The starting design is a 63-residue minibinder that lays two helices across the strands and adjoining loops of its target, a sequence from an IS110 family transposase of Actinomycetes.

Target: MAMDRVIIGAVPHKLSVTIEARDSREILRATGRFGTDARSHRQLLQVARQWPERIWAVDGANGIGRPLTQRLLAEGERVLDVLAKLAARAGQGRP

Starting design: MSPREVFDPRFRIIKELLRNLPPDSPEFRRALRELVSLSIRFLRLVEGFEDADAARRARRARR

This is the structural model for those sequences.
Amino acid sequence: MAMDRVIIGAVPHKLSVTIEARDSREILRATGRFGTDARSHRQLLQVARQWPERIWAVDGANGIGRPLTQRLLAEGERVLDVLAKLAARAGQGRP
Amino acid sequence: MSPREVFDPRFRIIKELLRNLPPDSPEFRRALRELVSLSIRFLRLVEGFEDADAARRARRARR
Repeated sequence: MAMDRVIIGAVPHKLSVTIEARDSREILRATGRFGTDARSHRQLLQVARQWPERIWAVDGANGIGRPLTQRLLAEGERVLDVLAKLAARAGQGRP
Repeated sequence: MSPREVFDPRFRIIKELLRNLPPDSPEFRRALRELVSLSIRFLRLVEGFEDADAARRARRARR
């Protein structure tokens, strides 16, 4: 079975998060810019739910992107830390 | 050389670009596209190794 998985690139800035989502064939599925408050993170998560299989590639996950990353992990999302450390290893969301 | 060792230098370059470029610039958009493309390719390689390992484990664990 092959649900076409979407990789969601997310680049946080001071007051916004820019996203670009592509499937496994690198076909563009969405672009967007969202705020950084909790409501905006909820809106971004709602958009992402259209893709049943997804992984987030968050730039700056330990820095400016930490609030987004922590929210994603709390929601059970898979997050790729592209600096060779997987923030979303099975233990990241553990109590 | 592991997939991370191959891909990490590329990720570092792209992340530095994303940090230093205006978000509405064409250069930023190209760097973001590259971030996503690299992430897709990295995951494909990693998961290929994991699939092979899982198949070996499944054979050994079925006793």

On the binder's first helix, F11 and L18 rest on target V82 and V11, and K15 pairs with target D59. The second helix sets F28, L32, V36, I40, F42 and L43 along a surface that includes target V11, E20, I7, I55 and L80. Farther on, binder R44 hydrogen-bonds to the backbone of target S24, and binder E47 pairs with target R5.

All structures and outcomes here are computed, and none has been confirmed by experiment. Each step is compared with the reference, the best design up to that point.

Step 1 introduces L35P/F42Y, and the predicted binding verdict is much worsened. In the reference, L35 lightly brushes target V11, A57 and D59, while F42 lies against target L80. The variant cannot be placed reliably. Proline probably disrupts the second helix, although the added tyrosine hydroxyl may also contribute.

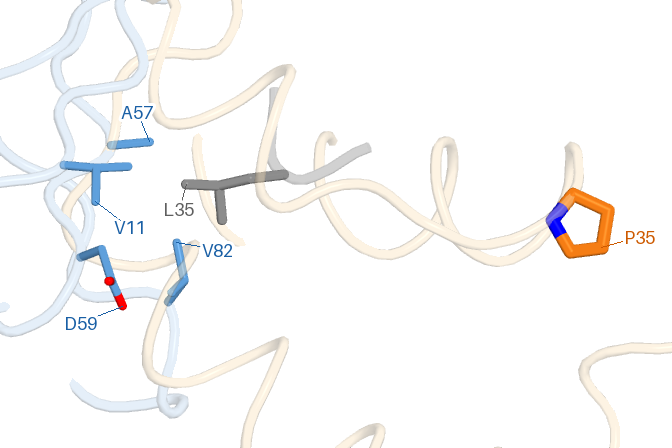
L35P, overlaid on the earlier pose, with the old side chain gray, the new one orange, and target V11, A57, D59 and V82 blue. Throughout, dashed lines are the polar contacts of just the one model drawn; some don't hold up in repeat predictions, and the text doesn't count them.

In step 2, predicted binding after R44L/E47D moves downward. Leucine cannot replace the hydrogen bond from R44 to target S24, whereas the shorter D47 still pairs with target R5. The missing hydrogen bond is the likelier cause.

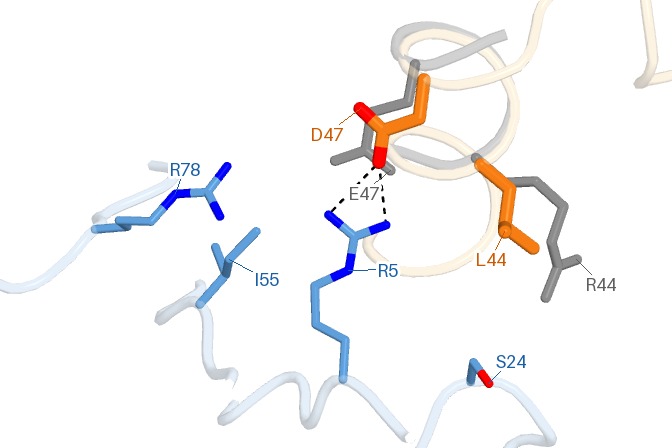
R44L/E47D with target R5, S24, I55 and R78.

In step 3, I40K/E47K is predicted to bind about as well as the reference, which stays unchanged. K40 keeps contact with target I7 and adds bonds to target S24 and E26, but K47 brings a positive charge beside target R5. The binder shifts, gaining contacts near its N terminus and losing some along its first helix. Gains and losses may cancel.

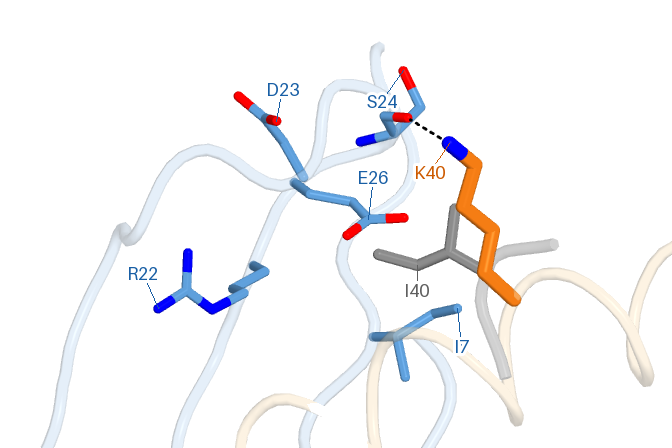
I40K with target I7, S24 and E26.

Step 4 assesses P23I/F28W, which is expected to bind more strongly and becomes the reference. I23 still meets target H13, and W28 covers target V11, H13 and T18 as phenylalanine did. Larger side chains may fill this patch better, even though K15 loses target D59 and L32 loses target G9.

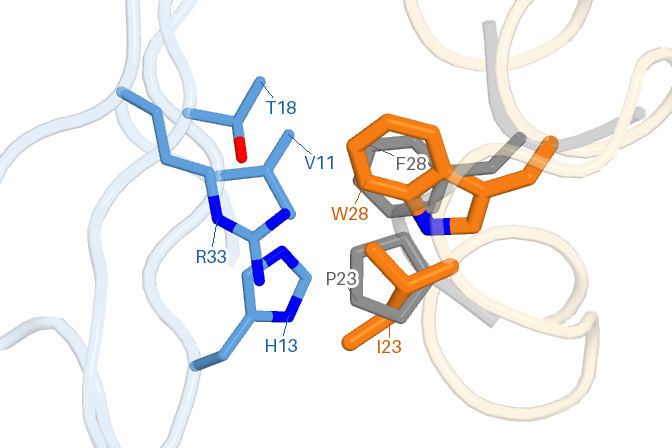
P23I/F28W with target V11, H13, T18 and R33.

The L32F/R41I variant of step 5 is a weaker predicted binder than the reference. F32 reaches beyond target E20 to G9, V11, T18 and I19. However, binder V36 loses target E20, and I41 gives up a salt bridge to target E26. The broader contact apparently does not repay these losses.

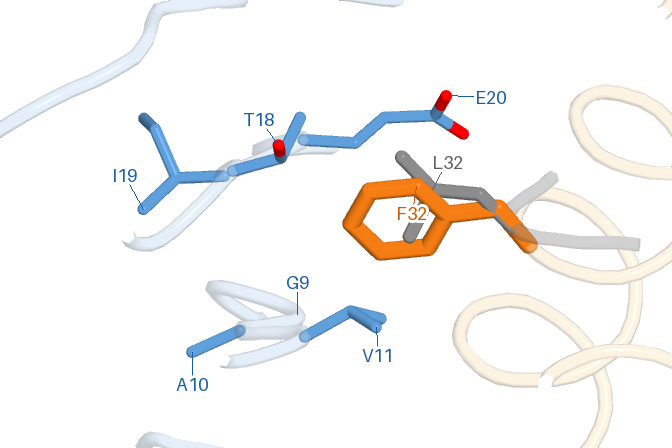
L32F with target G9, V11, T18, I19 and E20.

In step 6, D24Q/D51K makes the modelled interaction stronger, and both substitutions are carried forward. Loop position 24 trades a salt bridge with target R33 for a hydrogen bond to target T18, and L32 regains target G9. Position 51 has no lasting contact in either form, so the glutamine is the more plausible contributor, though overall charge also changes.

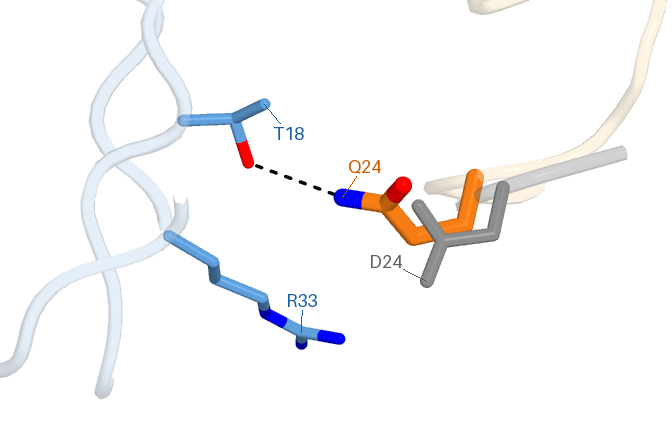
D24Q with target T18 and R33.

For W28F/E47R in step 7, the computed binding verdict is much worsened. F28 still covers target V11 and T18 and also touches H13, but binder Q24 loses its hydrogen bond. Reversing the charge at position 47 removes the salt bridge to target R5. A similar reversal was tolerated alongside I40K, so it may not explain the whole decline.

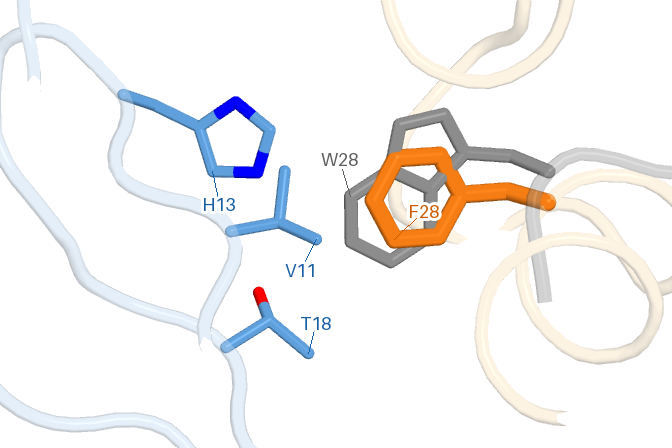
W28F with target V11, H13 and T18.

After V36Q/S39Y in step 8, predicted binding falls sharply. V36 normally sits against target I7, E20 and R22, while the small S39 grazes target I7, A57, L80 and V82. No dependable arrangement emerges for the variant. A longer polar side chain and a bulky ring may keep the helix from seating.

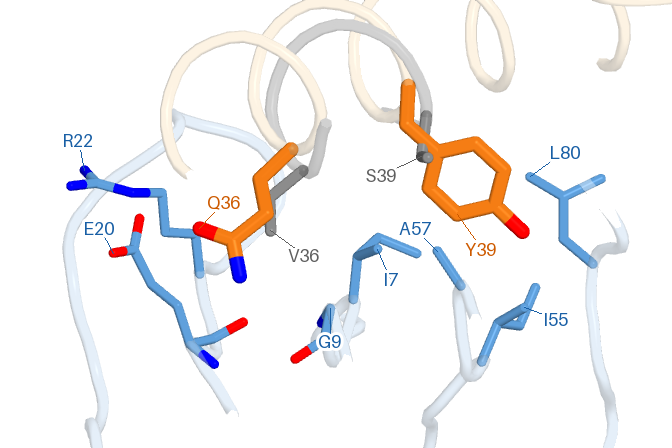
V36Q/S39Y, overlaid on the earlier pose, with target I7, E20, R22, A57 and L80.

In step 9, R4Y/R44D is expected to bind worse than the reference. Position 4 exchanges a glancing contact with target L80 and D81 for packing against target L86. D44 pairs with target R5 but abandons the backbone of S24. As in step 2, the bond made by R44 seems worth keeping.

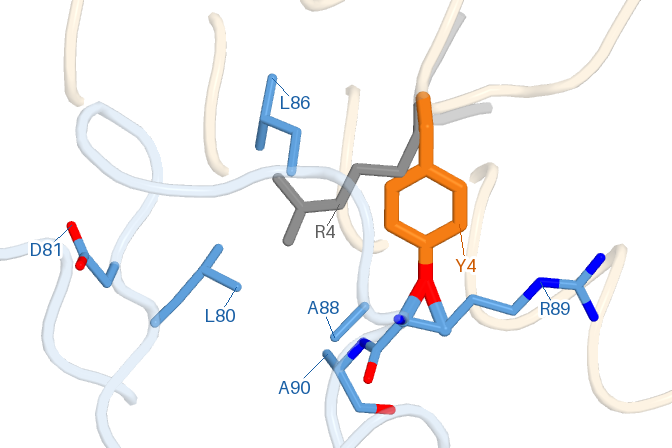
R4Y with target L80, D81 and L86.

Step 10 assesses L18N/I40V, which is modelled as binding far less strongly. N18 hydrogen-bonds to target D59 but no longer covers target V11, and L32 loses target G9. V40 keeps the same partners as isoleucine, so suspicion falls mainly on the loss of nonpolar packing at position 18.

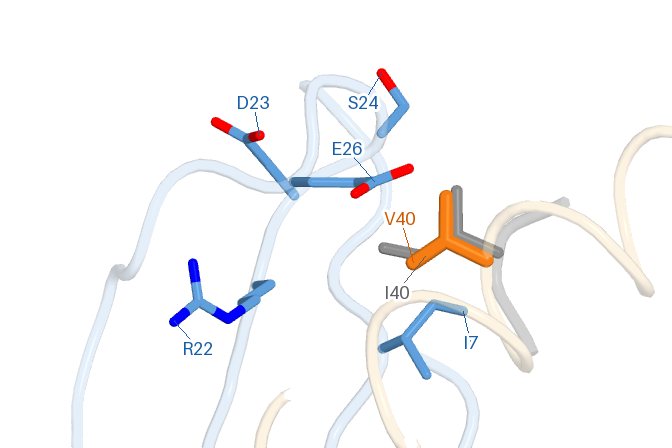
I40V with target I7, S24 and E26.

The K15S/S37I variant of step 11 is a stronger predicted binder and becomes the reference. K15 had been only skimming target D59 and L83, whereas serine hydrogen-bonds to the former and nestles against the latter. I37 replaces a hydrogen bond to target E26 with packing. Binder F42 gains target L86, while L32 loses target G9. Either substitution could be providing a closer fit.

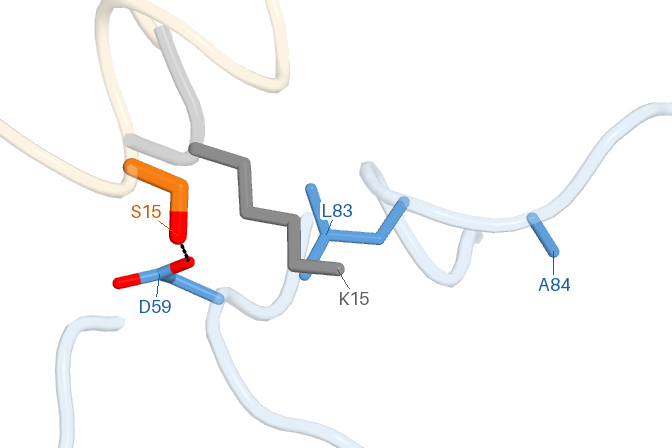
K15S with target D59, L83 and A84.

In step 12, D53T/R57K makes the computed interaction weaker. Position 53 has no persistent partner before or after, and K57 loses only a faint contact with target A90 and G91. The contacts do not explain the result.

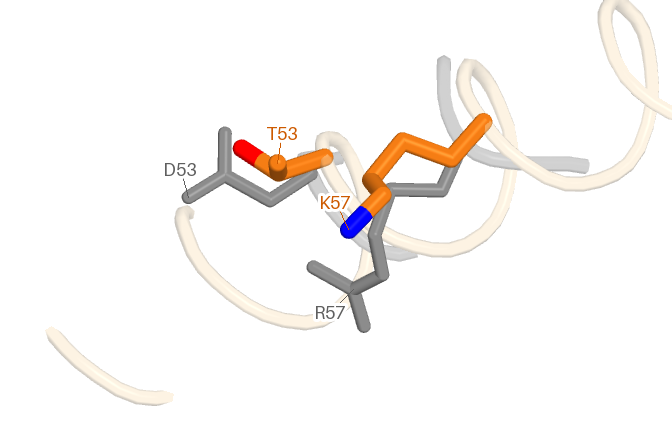
D53T/R57K, with the old binder overlaid on the new pose and no target residue near enough to draw.

Step 13 brings F7A/I40R, and predicted binding is much worsened. Alanine removes the ring that lay on target L83 and K85. R40 finds backbone hydrogen bonds to target R5, R22 and D23, but the binder shifts, and its R41, L43 and R44 lose target E26, L80 and S24, respectively. Both the missing ring and the displacement could be costly.

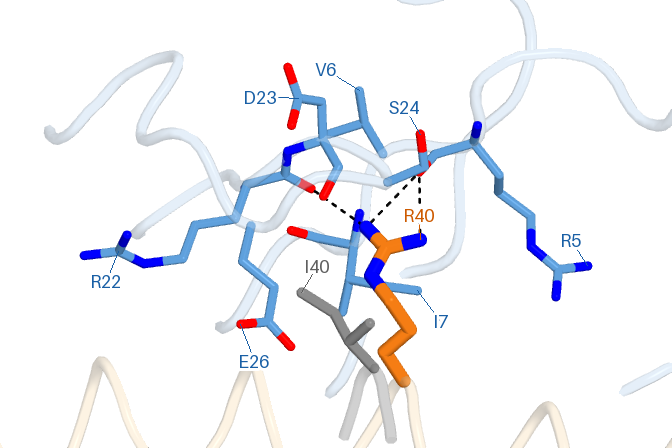
I40R with target R5, I7, R22, D23 and S24.

After V46T/F49W in step 14, modelled binding moves neither clearly up nor down, and the reference stands. T46 lets go of target L86, and neither aromatic residue at position 49 holds a contact. The packing at position 46 appears dispensable.

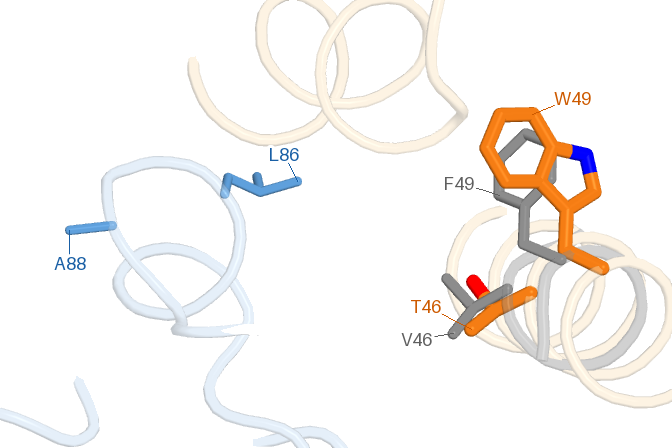
V46T/F49W with target L86 and A88.

In step 15, R4Y/F49W is predicted to bind worse than the reference. Y4 leans on target K85, but the backbone hydrogen bond from position 4 to target A88 disappears, as does the contact of F42 with target L86. W49 again has no steady partner. Its tolerance in step 14 suggests that R4Y is the liability.

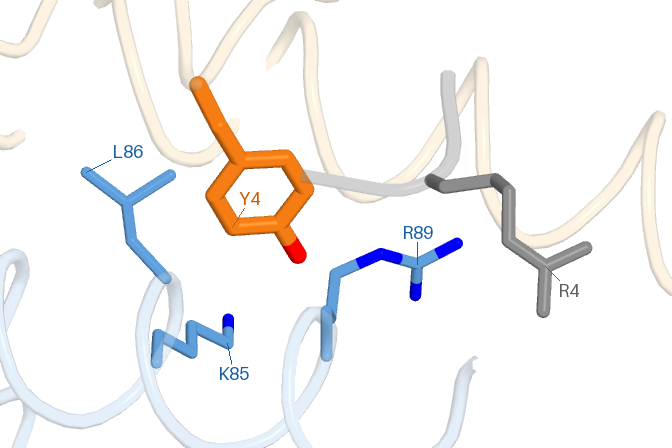
R4Y, with the old binder overlaid on the new pose, beside target K85, L86 and R89.

Step 16 assesses R41P/R57K, which is expected to bind less strongly. P41 forfeits the salt bridge to target E26, and K57 again loses its light touch on the target. Binder E47 and E50 gain salt bridges to target R78, and L43 exchanges target L80 for R5, while binder I40 and R44 lose target R22 and S24. Proline may distort the helix, although R57K also figured in an earlier decline.

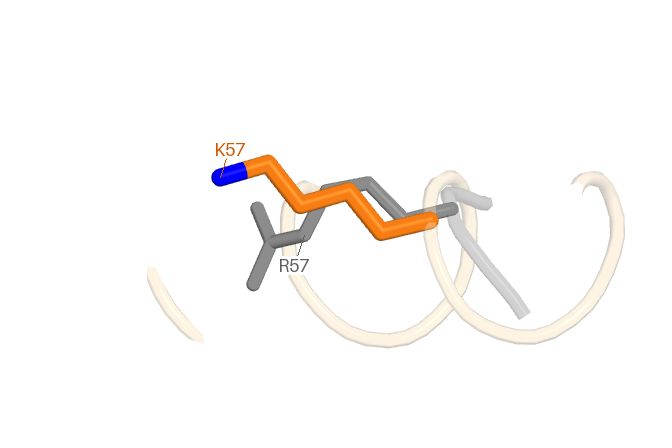
R57K, with the old binder overlaid on the new pose and no target residue within drawing range.

The best design is the reference from step 11, which carries K15S/P23I/D24Q/F28W/S37I/D51K. Its interface is modelled with confidence, and its predicted binding is far better than that of the start.

Final design: MSPREVFDPRFRIISELLRNLPIQSPEWRRALRELVILSIRFLRLVEGFEKADAARRARRARR

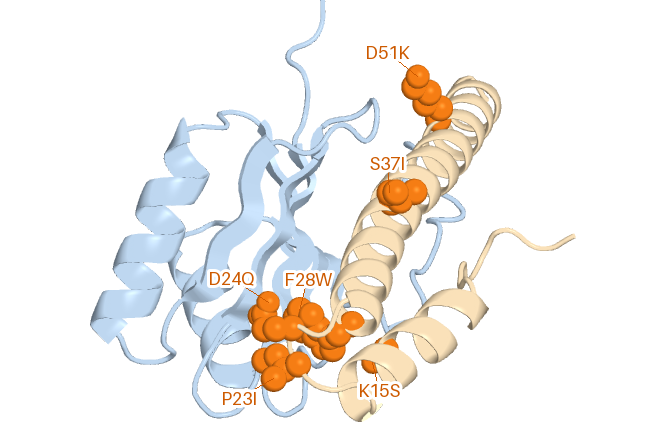
The final complex, with the target pale blue, the binder pale orange, and side chains that differ from the start as orange spheres.

The predictions favor a binder with a continuous nonpolar face. L18, I23 and W28 cover the patch around target V11 and H13. L32, V36, I37 and I40 lie across target I7, E20, R22 and E26. F7, F11, L35, F42 and L43 meet the target stretch from L80 to L86.

Around this face, the favored design places specific polar partners: a small hydroxyl at position 15 for target D59, an amide at 24 for target T18, arginines at 41 and 44 for target E26 and the S24 backbone, and an acid at 47 for target R5. The backbone of binder R4 and V6 pairs with that of target A88 and L86.

Because substitutions came in pairs, individual preferences remain inferences. The predictions nevertheless argue against proline in the second helix, polar replacements at 18 and 36, large rings at 4, 32 and 39, and removal of F7 or R44. New contacts tend not to be favored when they come at the expense of those that seat the second helix.